# Refining a nanobody against an integron gene cassette protein

The target was an integron gene cassette protein from an unclassified Sphingomonas.

Target sequence: MLRGKNFATGSAGPILSEIAARVSKIAGPGAGDAFLYAEADDGWVAPFVFKDLAESVAYRMLEEDTLCAELSGEILNLWYSAPPDQKWNAVIMTVSGNTFDARFQYAEGWDESEDEADRCNRMVKAKFGDKPITYPTDPL

Starting nanobody, numbered sequentially rather than by an antibody scheme: QVQLQESGGGLVQAGGSLRLSCVASGRISSSRIMVWFRQAPGKERKFVAAINLYGTRYAESVKGRFTISRDNAKNTVHLQMNSLKPEDTAVYYCHSYTISLEDSYWGKGTQVTVSS

Folding the sequences together gives this model.
């Protein structure tokens, strides 16, 4: 039975493709994967983008950046496009070259005492292990 | 260093309203996410509401009753609490962290008591 899967396996595809392209642009060039963890709710989005490098995983979101704002809007659009019984809490995406893989997390098992930063850190650790995370110094 | 100072708590009758404020010291661009948590006596701290660059989010138990807002010019976040219930009695904490995920700040809290 495929009930409850139509959004994730079908109608989300075109929007996910646009998101993947934006994630790739924000993450920047290079051989390593780009990784997105994003949470969403009605009128809310919290995106985190990382780039896998040789010896580190680099955080790539910047405040007041046009690409980051456009990504945030696309993620929120994805969230609104999901039917009410398929509203997701988080999307996790890996972009590898010209392909991407995406999956959704739902409300089951969420801990209301955590911040999204805590959940993001767990996802990054699950994906990249003990690889250190680097953050941008102030631009310029 | 960012310091957070909450104010606006107090004693109120059920059905009443309160407006909490949280003022951040100094102007630092690294703190873009502002959150309210609350902790009732003997209970774990629970999420109430958050505001970031892109929107707002609420715990289910407060949706439609509480509103979070931000005054960027004054480095202040507000929590408007309407239709208060005894179950809303708690110490309310202002919490902030940056996009880097490394800096985290907590206020000292403000007591809200809702009597029946």
């Amino acid at each position: 039975m495929l009930r409850g899967k139509n959004f994730a396996t079908g109608s989300a595809g075109p929007i996910l493709s646009e998101i993947a392209a934006r994630v790739s642009k924000i993450a920047g060039p290079g051989a390593g994967d780009a990784f997105l963890y994003a949470e969403a709710d009605d009128g809310w989005v919290a995106p985190f983008v990382f780039k896998d490098l040789a010896e580190s995983v680099a955080y790539r979101m910047l405040e007041e950046d046009t690409l980051c704002a456009e990504l945030s809007g696309e993620i929120l659009n994805l969230w609104y496009s999901a039917p009410p019984d398929q509203k997701w809490n988080a999307v996790i995406m890996t972009v590898s070259g010209n392909t991407f893989d995406a999956r959704f997390q739902y409300a089951e098992g969420w801990d209301e005492s955590e911040d999204e930063a805590d959940r993001c850190n767990r996802m990054v650790k699950a994906k990249f292990g003990d690889k250190p995370i680097t953050y941008p110094t102030d631009p310029l | 260093q960012v310091q957070l100072q909450e104010s606006g708590g107090g004693l109120v009758q059920a059905g009443g309203s309160l407006r909490l404020s949280c003022v951040a010291s100094g102007r630092i661009s690294s703190s873009r996410i502002m959150v309210w948590f609350r902790q009732a006596p003997g209970k774990e701290r629970k999420f109430v509401a958050a505001i970031n660059l892109y929107g707002t989010r609420y715990a289910e138990s407060v949706k439609g009753r509480f509103t979070i807002s931000r005054d960027n010019a004054k480095n202040t976040v507000h929590l408007q609490m309407n239709s208060l219930k005894p179950e809303d009695t708690a110490v309310y904490y202002c919490h902030s962290y940056t996009i880097s995920l490394e800096d985290s700040y907590w206020g000292k809290g403000t007591q809200v008591t809702v009597s029946s």

All structures and outcomes here were computed, and none was measured in an experiment.

## Round 1: R57Y+I99M

In the binder's CDR2, Arg57 lay against target Asp41 and Trp44, near the like-charged Arg119, while Ile99 in CDR3 touched target Tyr59. The modeled complex suggested that R57Y+I99M greatly loosened binding versus the starting design, which remained the template for further substitutions. The variant could not be placed reliably, and neither substitution could be blamed alone.

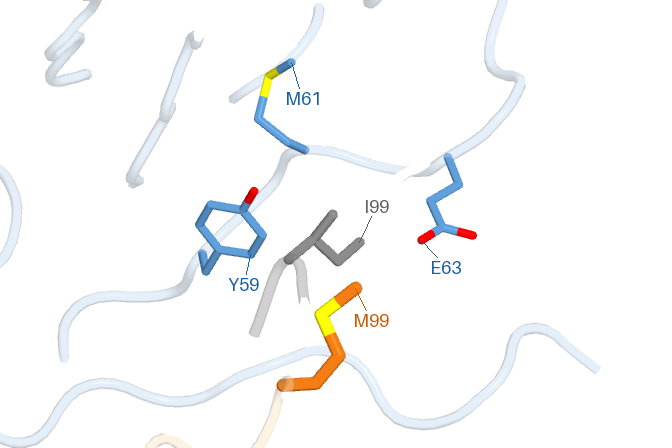
I99M overlaid on the earlier pose near target Tyr59, Met61 and Glu63, with the old side chain gray, the new one orange and target residues blue. In every panel, a dashed line is a polar contact in that particular model; the text goes by what most predictions agree on, which may be fewer bonds.

## Round 2: A50D

Ala50 in CDR2 rested against target Trp44. After A50D, the predicted affinity was much lower, and the template stood. No dependable binding geometry emerged, probably because a carboxylate is costly to bury against an indole ring.

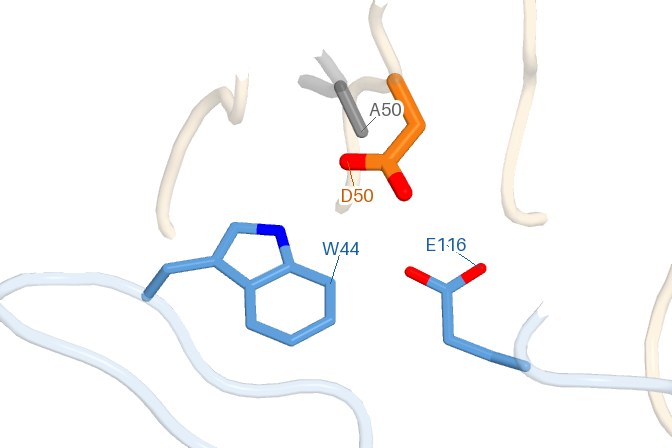
A50D beside target Trp44 and Glu116.

## Round 3: Y97N

Tyr97 in CDR3 lay across target Asp115, Glu116 and Ala117, hydrogen bonding to Glu116. On the prediction, I'd call Y97N a winner for binding, and it became the template.

Asn97 still touched target Ala117 and now hydrogen bonded to Asp115. Framework Phe37 gained contact with target Glu114 and Asp115, while binder Leu101 left target Ala117. A smaller polar side chain may have let this acidic stretch settle closer.

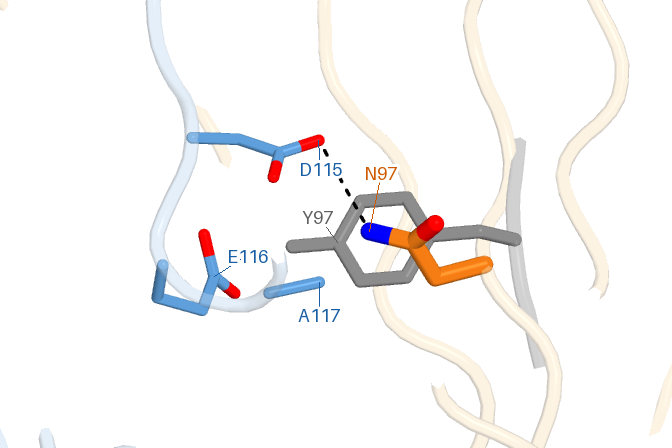
Y97N with target Asp115, Glu116 and Ala117.

## Round 4: S31N

Ser31 in CDR1 touched target Glu63. After S31N, the binder was expected to show a gain in affinity over the template, and the substitution was kept. Asn31 met target Met61, although binder Phe37 lost its new contacts. The longer side chain may have reached this target loop more comfortably.

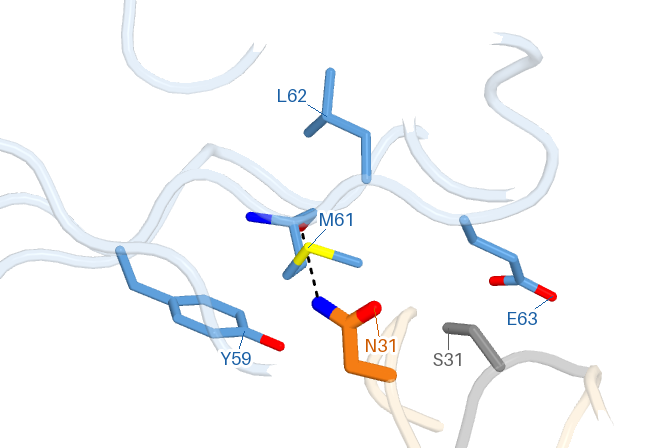
S31N near target Met61, Leu62 and Glu63, with the old binder overlaid on the new pose.

## Round 5: T56I

Thr56 in CDR2 shared a backbone-to-backbone hydrogen bond with target Gly43. Taken alone, the T56I variant was predicted to bind far less tightly than the template and was dropped. Its placement was uncertain. Isoleucine can make the same backbone bond, so the cause may have been the lost hydroxyl or the added bulk.

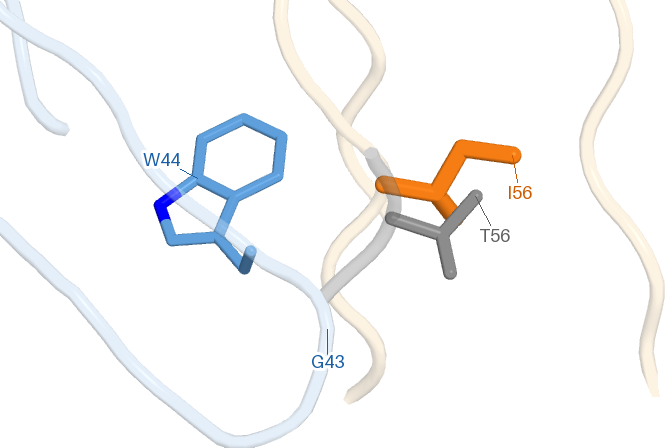
T56I beside target Gly43 and Trp44.

## Round 6: S30G+S100A

Ser30 in CDR1 grazed target Glu63, and Ser100 in CDR3 rested on target Tyr135. Our model estimated that S30G+S100A diminished binding, so both serines stayed.

Each new residue hydrogen bonded to the same partner through its backbone. Binder Ile33 and Val35 also gained contacts, but the bond from Thr56 to target Gly43 disappeared. These mixed changes did not clearly explain the decline.

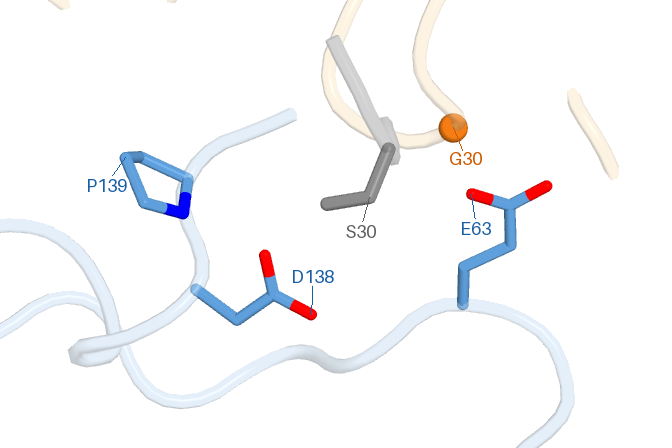
S30G with target Glu63, Asp138 and Pro139.

## Round 7: Y54H

Tyr54 in CDR2 nestled against target Val45, Pro47 and Ser72. The modeled complex suggested that Y54H loosened binding versus the template, so tyrosine was retained.

His54 kept those neighbors and hydrogen bonded to target Ser72. Binder Arg57 gained a salt bridge to target Glu39, while Thr56 again lost its backbone bond. This partly nonpolar patch may have valued the larger ring above an added hydrogen bond.

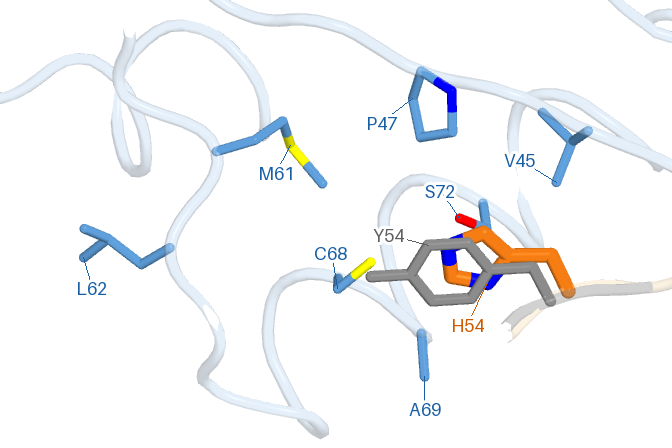
Y54H among target Val45, Pro47, Ala69 and Ser72.

## Round 8: S30Y+N52Y

Binder Ser30 brushed target Glu63, while Asn52 in CDR2 touched target Trp44 and hydrogen bonded to the Val45 backbone. The S30Y+N52Y variant, as computed, might well bind far less tightly than the template, and it was discarded. No credible complex emerged. Tyrosine plausibly crowded the site that Asn52 had filled, though that substitution was never tested alone.

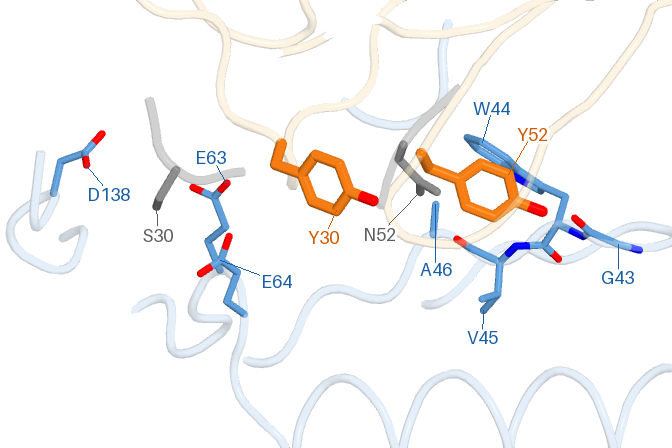
S30Y+N52Y overlaid on the earlier pose near target Trp44, Val45 and Glu63.

## Round 9: L101K

Leu101 in CDR3 made only glancing contact with target Asp118. Judging by the model, I'd call L101K a heavy loser for binding, and the template was unchanged. The variant had no reliable placement. The contacts did not explain this, since a nearby aspartate might have been expected to welcome lysine.

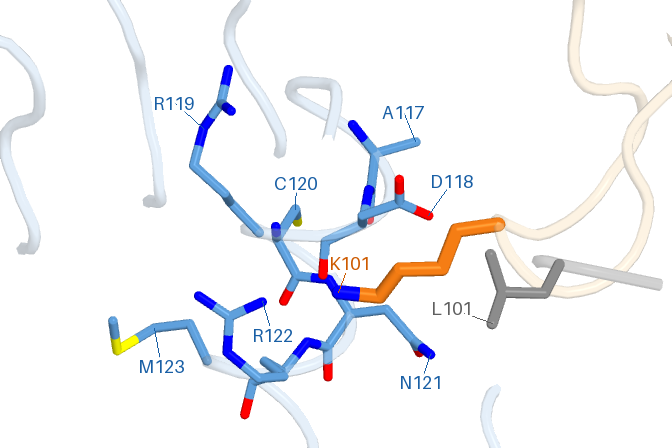
L101K overlaid on the earlier pose near target Asp118, Arg119 and Arg122.

## Round 10: I99P+L101P

In this template, binder Ile99 touched target Phe50, Cys120 and Tyr135, and binder Leu101 still skimmed target Asp118. After I99P+L101P, the predicted affinity was higher, and both prolines were carried forward.

Pro99 sat against target Phe48 and Tyr59, its backbone hydrogen bonding to Asn121, while Pro101 met target Tyr135. Prolines restrict the backbone and fit well against aromatic rings, so the pair may have held CDR3 in a complementary shape. The bond from binder Thr56 to target Gly43 was lost here too, suggesting that it was dispensable.

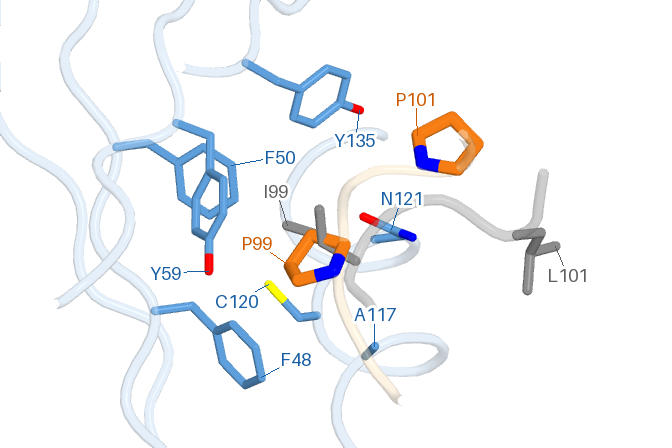
I99P+L101P with target Phe48, Tyr59, Asn121 and Tyr135.

## Round 11: G55M

Gly55 in CDR2 lightly touched target Gly43 and Trp44. After G55M, the binder was expected to show a large loss in affinity relative to the template, so glycine stayed. The model found no convincing arrangement. The loop may have needed glycine's backbone freedom or lacked room for a side chain.

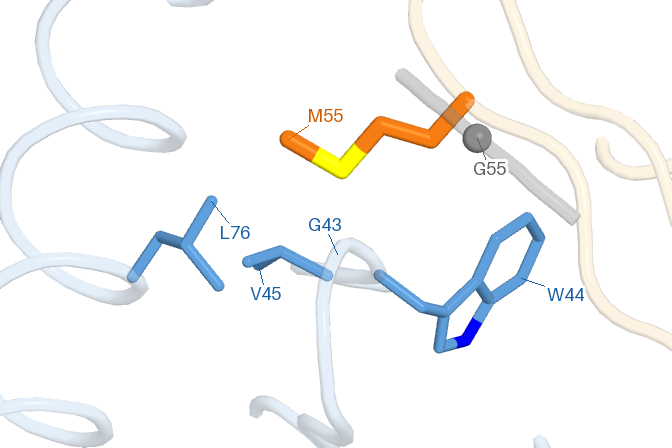
G55M near target Gly43, Trp44, Val45 and Leu76.

## Round 12: R57E+T98S

Binder Arg57 lay against target Trp44 and by now formed a salt bridge with Glu116, still near Arg119. Thr98 in CDR3 just reached target Ala117. The R57E+T98S variant was predicted to bind far less tightly than the template and was set aside.

No trustworthy geometry resulted. Reversing the charge probably turned attraction to target Glu116 into repulsion. Both rounds that removed Arg57 fared badly, although each included a second substitution.

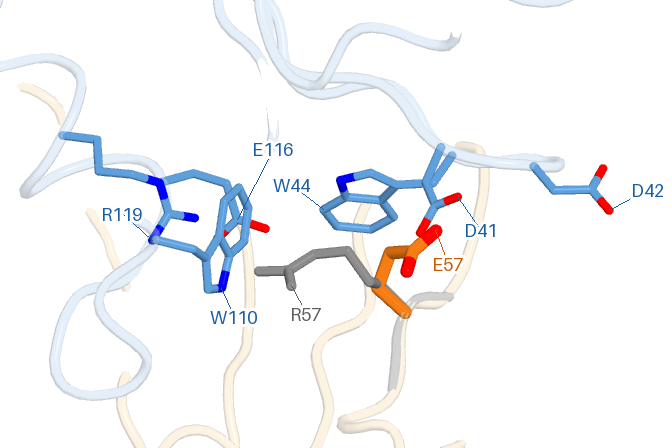
R57E overlaid on the earlier pose near target Asp41, Trp44, Glu116 and Arg119.

## Round 13: P101F

Binder Pro101 rested on target Tyr135. The modeled complex suggested that P101F greatly loosened binding versus the template, so proline remained. Phe101 lost the tyrosine contact and only grazed target Asn121, and a new hydrogen bond from binder Ser30 to target Glu63 did not compensate. Together with L101K, this suggested that a compact, rigid residue suited the position best.

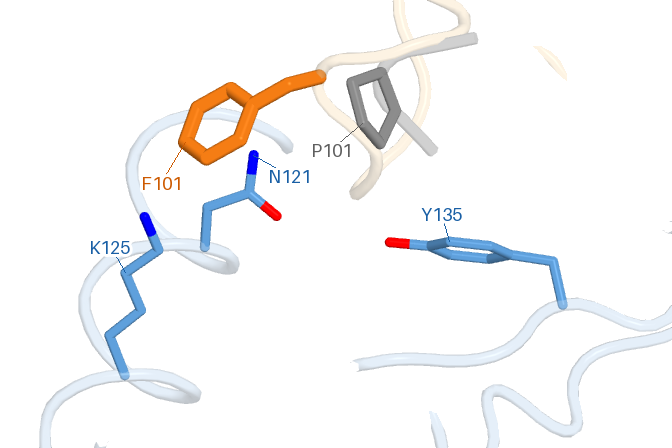
P101F with target Asn121, Lys125 and Tyr135.

## Round 14: S100N

Binder Ser100, between the prolines, touched target Tyr135. I'd call S100N a predicted winner for binding, and it joined the template. Asn100 kept that contact, and binder Tyr54 additionally reached target Ala69. The amide may have covered the Tyr135 ring better, though the contacts gave little evidence.

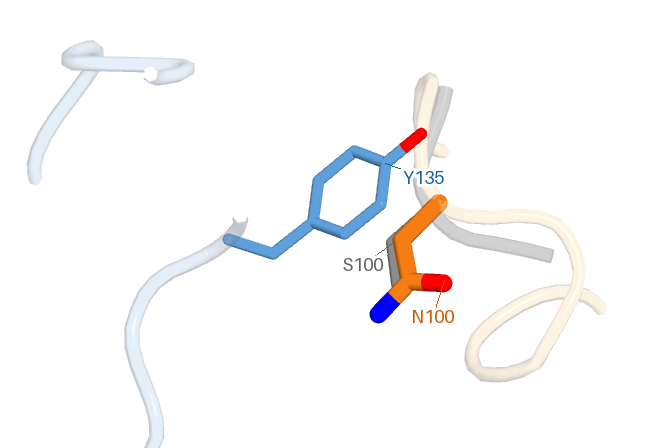
S100N beside target Tyr135.

## Round 15: R32N+N97S

Arg32 in CDR1 had no consistent target contact, while binder Asn97 touched target Asp115 and Ala117, hydrogen bonding to the former. Our model estimated that R32N+N97S boosted binding over the template, and both were kept.

Ser97 preserved the hydrogen bond, Asn32 likewise found no lasting partner, and binder Arg27 gained a salt bridge to target Glu63. A small donor apparently sufficed at position 97, but the credit could not be divided.

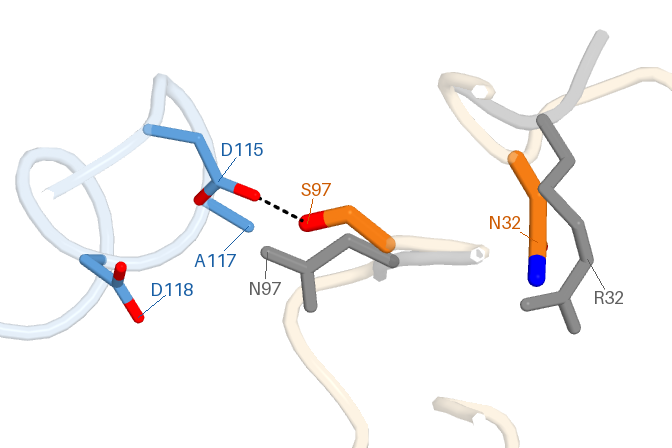
R32N+N97S with target Asp115, Ala117 and Asp118.

## The resulting design

The best design carried S31N+R32N+N97S+I99P+S100N+L101P. It was predicted to bind far better than the start, with a confidently modeled interface.

Final sequence: QVQLQESGGGLVQAGGSLRLSCVASGRISSNNIMVWFRQAPGKERKFVAAINLYGTRYAESVKGRFTISRDNAKNTVHLQMNSLKPEDTAVYYCHSSTPNPEDSYWGKGTQVTVSS

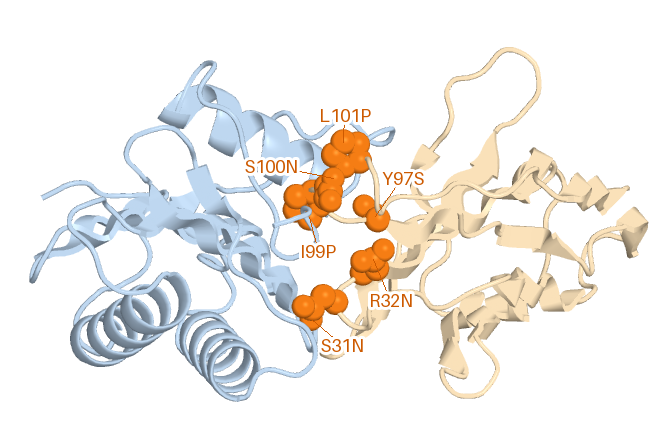
The final complex, with the target pale blue, the binder pale orange and side chains that differ from the start as orange spheres.

## What the predictions favored

Around target Trp44 and Val45, the predictions favored the original CDR2: small Ala50, hydrogen-bonding Asn52, aromatic Tyr54, flexible Gly55, polar Thr56 and positive Arg57, which paired with target Glu116.

In CDR3, they favored a small hydrogen-bond donor at position 97 facing target Asp115, and Pro99, Asn100 and Pro101 by the aromatic surface of target Phe48, Tyr59 and Tyr135. Polar CDR1 residues Arg27, Ser29 and Asn31 engaged target Leu62 and Glu63, while framework Phe37, Lys46 and Phe47 held the target's acidic loop from Glu112 to Asp115.

They disfavored aspartate at binder position 50, histidine at 54, larger hydrophobic residues at 55 and 56, and lysine or phenylalanine at 101. Replacing binder Asn52 or Arg57 also looked risky, although that evidence came only from paired substitutions.